The target is a copper homeostasis protein (lipoprotein) from Chitinophaga.

Target sequence: MKYLTLVTALLFLLTTACNQAPKQQSTADSTITAGGTTEGQWVTYTGTLPCADCGGILTKLSINETETDGNRRFKLTETYQATKNGDQDFNSEGAYTIIKGSASDPNAEVIVLNPDKDKNLQRYFQKVSADELRMLDGEQKIIQSNLNYTLKKQ

Starting binder: QDEDDYFYDFNFDENRPDYLNLLWLQYQYVQRYFLQNGGSEEALERIRKRYEEKKKRYKEKQAQ

The predicted pose of the binder on its target:
């Protein structure tokens, strides 16, 4: 009977509803072994390149933008649209490098896909702005054409 | 198992300023299509030679 006083006493502490202190198990940041450059940011550029014997080449080039040359990777998807065999998809991936200078512009920044492979596997894209790549020909010259040879950032 | 030779019959106007690039892109398509579909090594070599011949002819014409 006089016992009920404990009930009134306090249940103030029911604010424990927040007690679940969130977890927090902060991850072990002291063990962060992120090599710093493993976090390259993947960026995708898309466009439809010309095709004389098909509807176009839907091109998606994804690159991880990183300062570490050894970690520069690309993924490339090319869809040759409306060929006589229907749409044809090709996927490739590999390393890329960046060189300064092209045959058309000594100050150009040129992305070279597959720099260590046969030249027939290499592709060249000039970075013309933060949001735009321009395909270059096999001699790294600007392709003179009324057709579109650019990829835009997604 | 395909009609290998006419996949590289790329007969568009050789006077186009972007002819070499269009020829190269078509060659890349044909090469990869054959590799994916079991094209013979002999067919791939004929396609490569045809591409190189068209490229050489165009460059000789442009040297005029």
């Amino acid at each position: 009977m006089k016992y009920l006083t404990l009930v009134t006493a306090l249940l103030f502490l029911l604010t424990t509803a927040c007690n679940q202190a969130p977890k927090q198990q902060s991850t072990a940041d002291s063990t962060i072994t992120a090599g710093g450059t493993t976090e390259g940011q993947w960026v995708t550029y898309t466009g439809t390149l010309p095709c004389a014997d098909c509807g176009g080449i839907l091109t998606k080039l994804s690159i991880n933008e990183t300062e570490t040359d050894g970690n520069r990777r690309f993924k490339l998807t090319e869809t040759y649209q409306a060929t006589k065999n229907g749409d044809q998809d090709f996927n490739s991936e590999g390393a890329y490098t960046i060189i300064k200078g092209s045959a058309s512009d000594p100050n150009a920044e040129v992305i070279v896909l597959n720099p260590d492979k046969d030249k027939n596997l290499q592709r060249y894209f000039q970075k013309v702005s933060a949001d735009e790549l321009r395909m270059l020909d096999g001699e790294q010259k600007i392709i003179q054409s009324n057709l579109n040879y650019t990829l835009k950032k997604q | 198992q395909d009609e290998d030779d006419y996949f590289y019959d790329f007969n568009f106007d050789e006077n186009r300023p972007d002819y070499l690039n269009l020829l190269w892109l078509q060659y890349q398509y044909v090469q990869r299509y054959f590799l994916q579909n079991g094209g013979s090594e002999e067919a791939l070599e004929r396609i490569r030679k045809r591409y190189e011949e068209k490229k050489k002819r165009y460059k000789e014409k442009q040297a005029q």

Every structure and every effect on binding here is a computational prediction, not a measurement.

The first candidate is D18N. Binder D18, in a loop, lies against target S145 and Y149 and hydrogen-bonds to both. Against the starting design, our first incumbent, the predicted advantage goes to the incumbent. N18 keeps its bond to S145 and reaches target I143, but loses Y149. The neutral amide is probably a poorer partner than a carboxylate for the tyrosine hydroxyl.

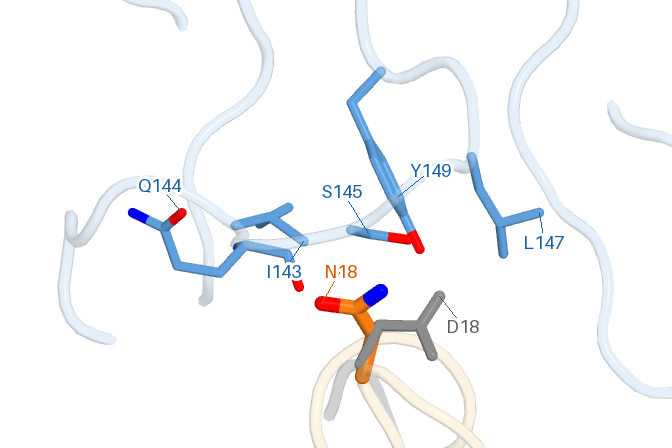
D18N near target I143, S145 and Y149, with the old side chain gray, the new one orange and target residues blue. In every panel, a dashed line is a polar contact in that particular model; the discussion ignores those that don't recur across predictions.

Y33E replaces a ring on the binder's second helix that rests against target N85 and Q88. The modelled interface is likely as good as the incumbent's. E33 hydrogen-bonds to N85, perhaps offsetting the lost packing. Y33 stays.

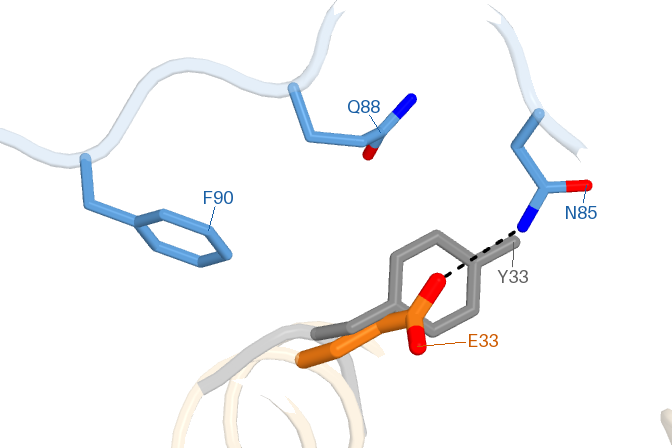
Y33E with target N85, Q88 and F90.

R32Q, on the same helix, removes an arginine that touches target F90 and forms a salt bridge with target E78, while sitting near the positive target R123. In the prediction, the change seems to help. Q32 keeps the F90 contact and the binder shifts, bringing its N21 against target D137 and breaking the salt bridge from its K59 to target E139. Arginine's bulky charged tip may fit awkwardly beside R123, though the shift clouds the cause. This becomes the incumbent.

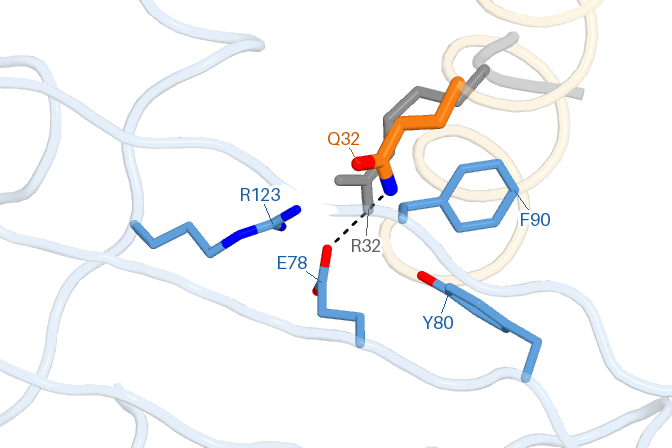
R32Q among target E78, F90 and R123.

Q32N shortens that glutamine, which leans on target F90, by one carbon. This candidate probably binds more loosely than the incumbent in the model. N32 still touches F90, but binder Y29 loses its hydrogen bond to target T83. The shorter side chain may seat the helix less well, although the local contacts do not explain the drop.

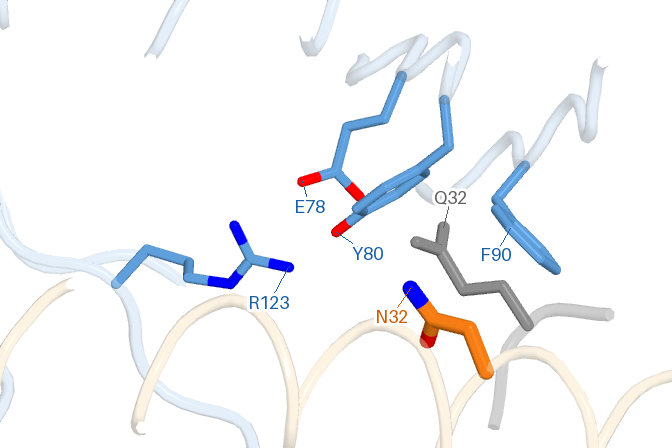
Q32N beside target E78, Y80 and F90.

L25W enlarges a second-helix leucine that nestles against target I57 and M135, with a backbone hydrogen bond to target Y80. Predicted binding favors the incumbent by a wide margin. The model cannot place this binder with confidence, so there are no new contacts to read. Most likely the hydrophobic site has no room for an indole.

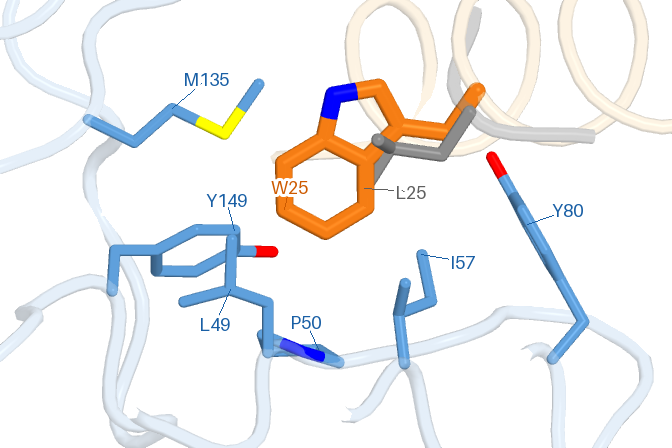
L25W near target I57, Y80 and M135.

One turn along, Y29S removes a ring that contacts target Y80, T83, Q88 and F90 and hydrogen-bonds to target T83 and N85. The computed interface is likely worse than the incumbent's. The binder moves, and S29 hydrogen-bonds to target E78, Y80 and R123 while still touching F90. These new bonds apparently cannot replace the tyrosine's broad coverage.

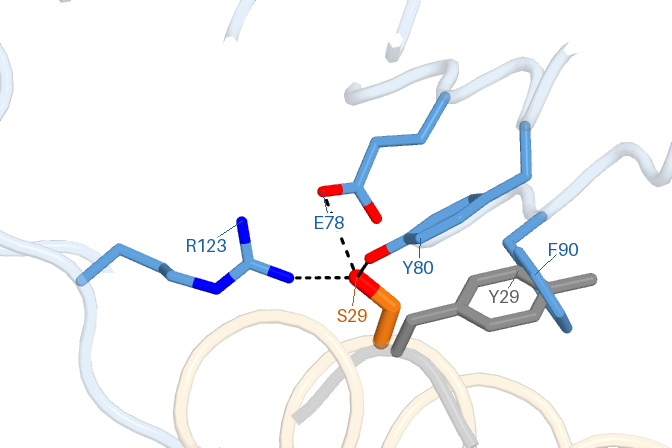
Y29S with target E78, Y80, F90 and R123, the old binder laid onto the new pose.

Y6W/L22F changes two helices. Binder Y6, on the first, only grazes target N85, while L22, on the second, sits against target P50 and A52. Together the substitutions seem to hurt predicted binding. W6 finds no lasting partner, F22 adds target C51 and L147, and binder D18 loses its bond to target Y149. The larger ring at 22 may disturb that bond, but either substitution could be responsible.

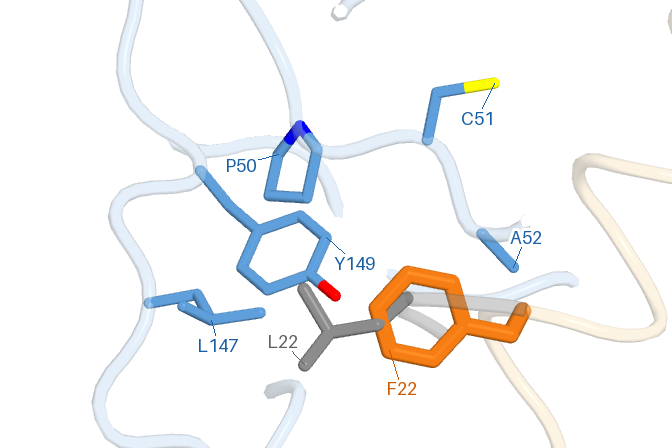
L22F beside target P50, C51, A52, L147 and Y149.

In Y8F/Q26Y, binder Y8 on the first helix has no stable target contact, and Q26 on the second just brushes target D53. The pair is predicted to be probably looser than the incumbent. F8 stays unengaged and Y26 lies against D53, while the hydrogen bonds from binder L25 to target Y80 and from binder Y29 to target T83 disappear. A ring may be a poor match for the aspartate, though the two effects cannot be separated.

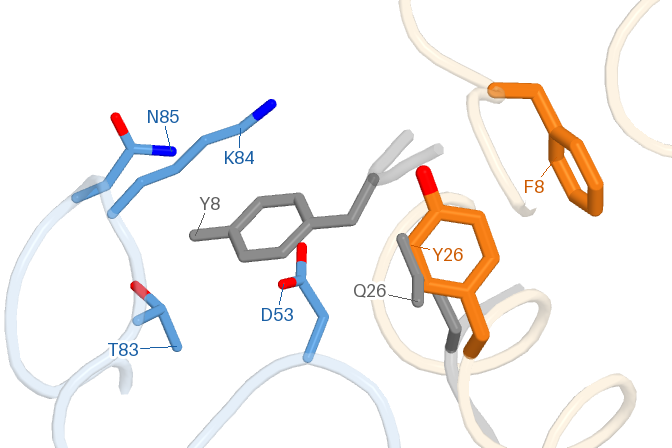
Q26Y and Y8F near target D53, T83, K84 and N85.

L22Q/W24R makes two hydrophobic second-helix positions polar. Binder L22 touches target P50 and A52, and W24 lies against target R123 and M135. Here the predicted advantage goes to the candidate. Q22 hydrogen-bonds to the backbone of target P50 and A52 and to target Y149, while touching C51 and A52. R24 bonds to the backbone of target K119 and Q122 and contacts G138. Both plausibly satisfy exposed backbone groups that the old side chains left unpaired. They enter the incumbent together, sharing the credit.

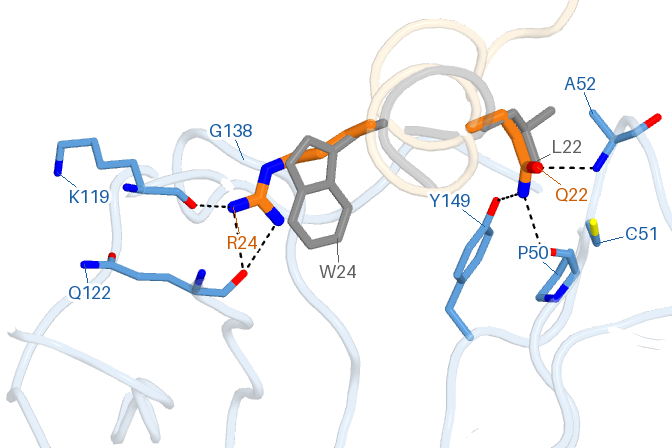
W24R and L22Q with target P50, A52, K119, Q122, G138 and Y149.

Y8M alters a binder tyrosine that, in the new incumbent, hydrogen-bonds to target D53. The predicted interface is likely equal to the incumbent's. M8 only skims target D53 and Y80, so the lost bond appears to matter little. Y8 is retained.

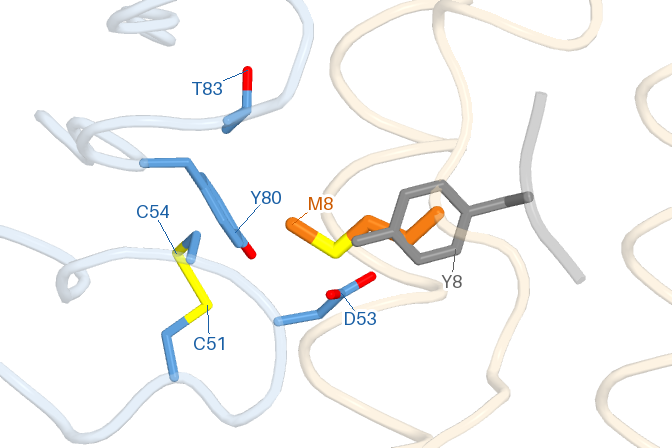
Y8M near target D53 and Y80.

Q22I/Q32N replaces two binder glutamines. Q22 bonds to target P50, A52 and Y149, and Q32 now hydrogen-bonds to target E78 as well as touching F90. The change seems to hurt badly in the prediction. I22 still touches P50 and A52, but its side chain cannot hydrogen-bond, while N32 keeps both partners. The lost network at 22 is a likely cause, though Q32N was already unfavorable alone and may contribute.

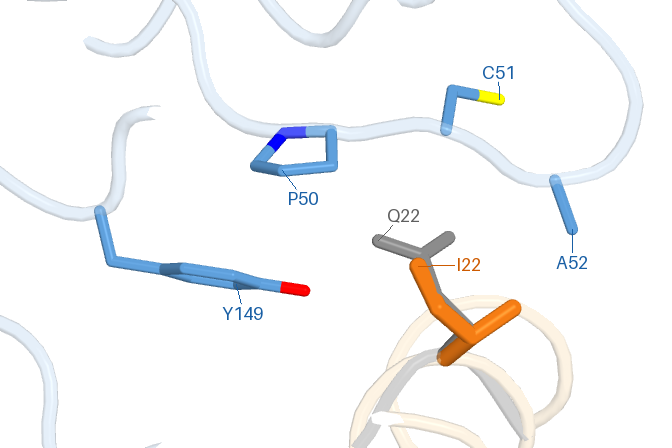
Q22I beside target P50, C51, A52 and Y149.

N21P/Q26K changes binder N21, early in the second helix and touching target D137 and I143, and Q26, which now rests against target D53. This candidate is predicted to be probably tighter than the incumbent. P21 keeps I143, and K26 forms a salt bridge with D53. Binder Y6 settles against target D53 and K84, although binder Y29 loses its hydrogen bonds to target T83 and N85. Proline may steady the start of the helix while lysine complements the acid, but neither is tested alone. Both are carried forward.

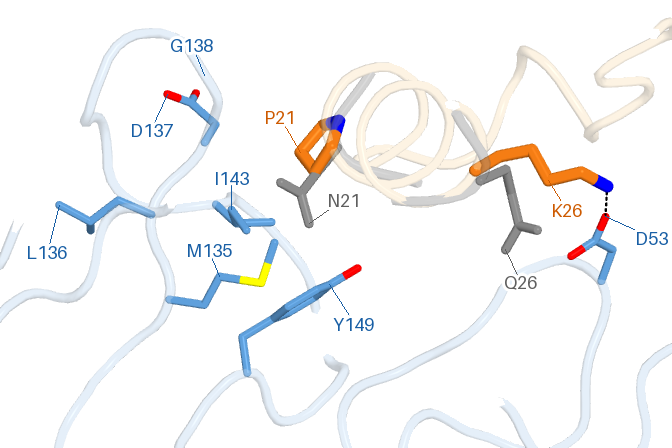
N21P and Q26K with target D53, D137 and I143.

Q22L/R24W restores two starting residues, replacing binder Q22, bonded to target P50, A52 and Y149, and R24, bonded to the backbone of target K119 and Q122. The incumbent holds a large predicted advantage. L22 touches target P50, C51 and A52, and W24 touches G138, but neither makes those hydrogen bonds. This supports the inference that the pair's value lies in polar bonding, without showing which position matters more.

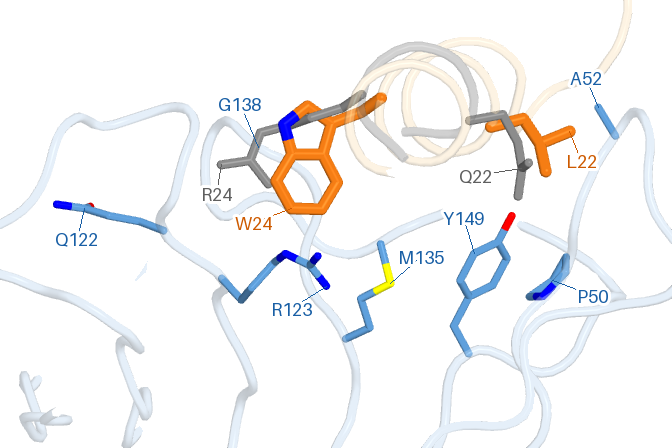
Q22L and R24W near target P50, A52, Q122, G138 and Y149.

In E3Q/F12L, binder E3 on the first helix makes only glancing contact with target N85, and F12, in the loop, lies against target A52 and D53. The modelled interface likely matches the incumbent's. Q3 has no persistent contact and L12 keeps both partners, suggesting that a ring is not essential at 12. Neither substitution is kept.

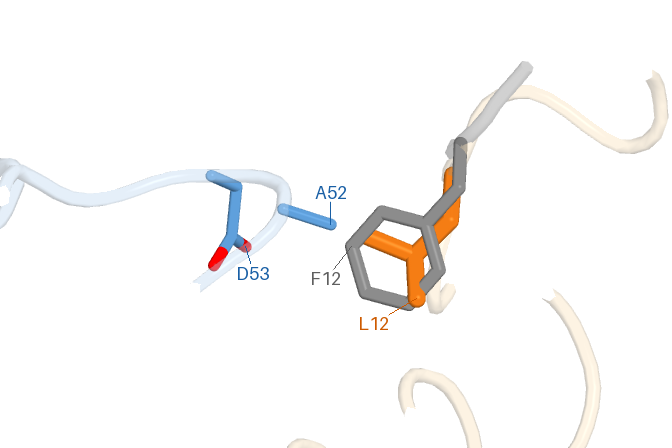
F12L beside target A52 and D53.

Y6W returns on its own, with binder Y6 now resting against target D53, T83 and K84. The substitution seems to weaken predicted binding. W6 keeps T83 and K84 but loses D53, and binder Q36 loses a hydrogen bond to the backbone of target D89. The larger ring may fit this surface less well, which could also explain part of the Y6W/L22F result.

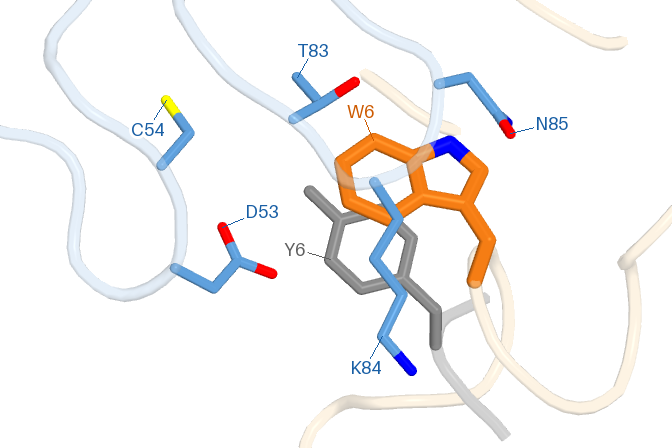
Y6W with target D53, T83, K84 and N85.

L25I reshapes the binder leucine that lies against target I57 and M135. Its predicted binding is probably indistinguishable from the incumbent's. I25 keeps M135 but loses I57. Read alongside L25W, this suggests the site tolerates different branching better than extra bulk. L25 remains.

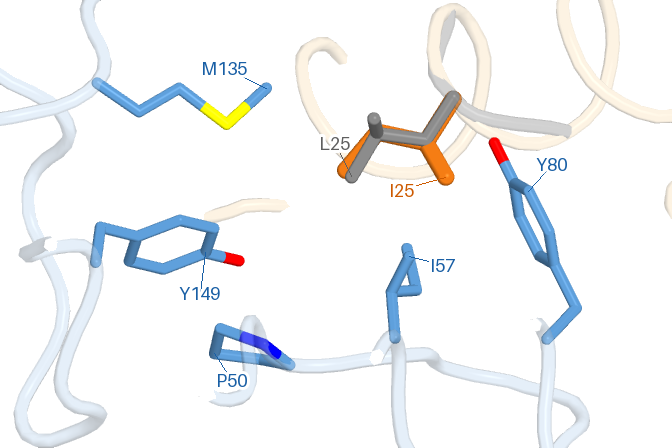
L25I near target I57, Y80 and M135.

Q32K puts a positive charge in place of the binder glutamine that bonds to target E78 and touches F90. In predicted binding, candidate and incumbent tie. K32 forms a salt bridge with E78 and keeps F90, but sits near target R123, with which binder Q28 loses contact. Attraction and repulsion may cancel, so charge alone is unlikely to explain arginine's earlier showing, though the surrounding design has changed. Q32 stays.

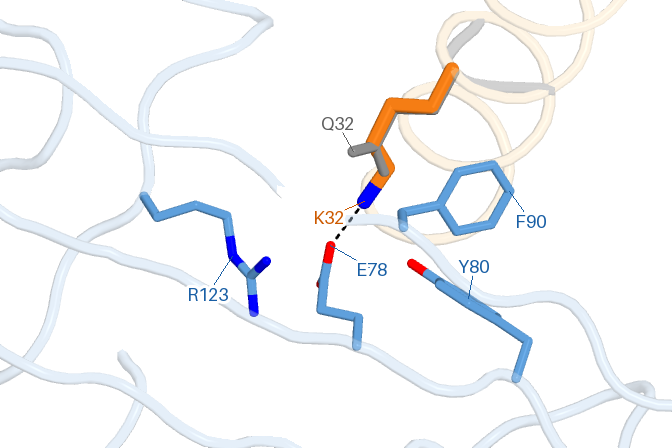
Q32K among target E78, F90 and R123.

The best design is the N21P/Q26K candidate, carrying N21P/L22Q/W24R/Q26K/R32Q in all. It is predicted to bind far better than the start, with a confidently modelled interface.

Final binder: QDEDDYFYDFNFDENRPDYLPQLRLKYQYVQQYFLQNGGSEEALERIRKRYEEKKKRYKEKQAQ

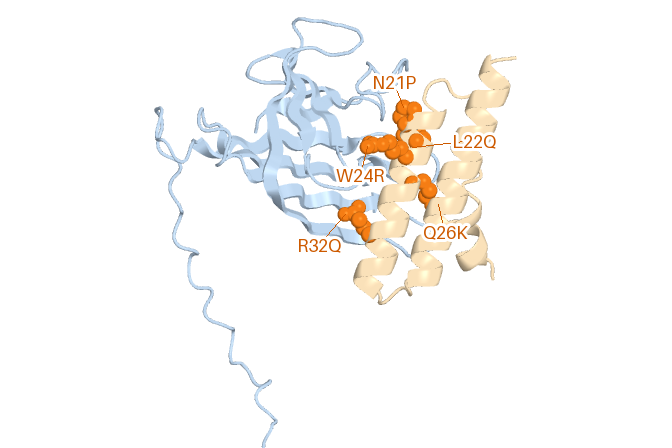
The final complex, with the target pale blue, the binder pale orange and side chains that differ from the start as orange spheres.

The predictions favor an interface carried by the binder's second helix, with a nonpolar center and polar flanks. At the center, binder position 25 suits leucine or isoleucine by target M135, and position 29 suits a tyrosine spanning target Y80, T83, Q88 and F90. On the flanks, the favored pair is Q22 and R24, hydrogen-bonding to the target backbone at P50/A52 and K119/Q122. P21 by target I143 and K26 opposite target D53 are likewise favored as a pair. Binder position 32 suits glutamine or lysine reaching target E78 and F90. Outside that helix, the predictions prefer binder D18 by target Y149 and Y6 by target D53, while binder positions 3, 8, 12 and 33 tolerate the substitutions that tied.

They disfavor tryptophan at binder position 25 or 6, serine at 29, asparagine at 18, arginine or asparagine at 32, and a return to hydrophobic side chains at 22 and 24 together.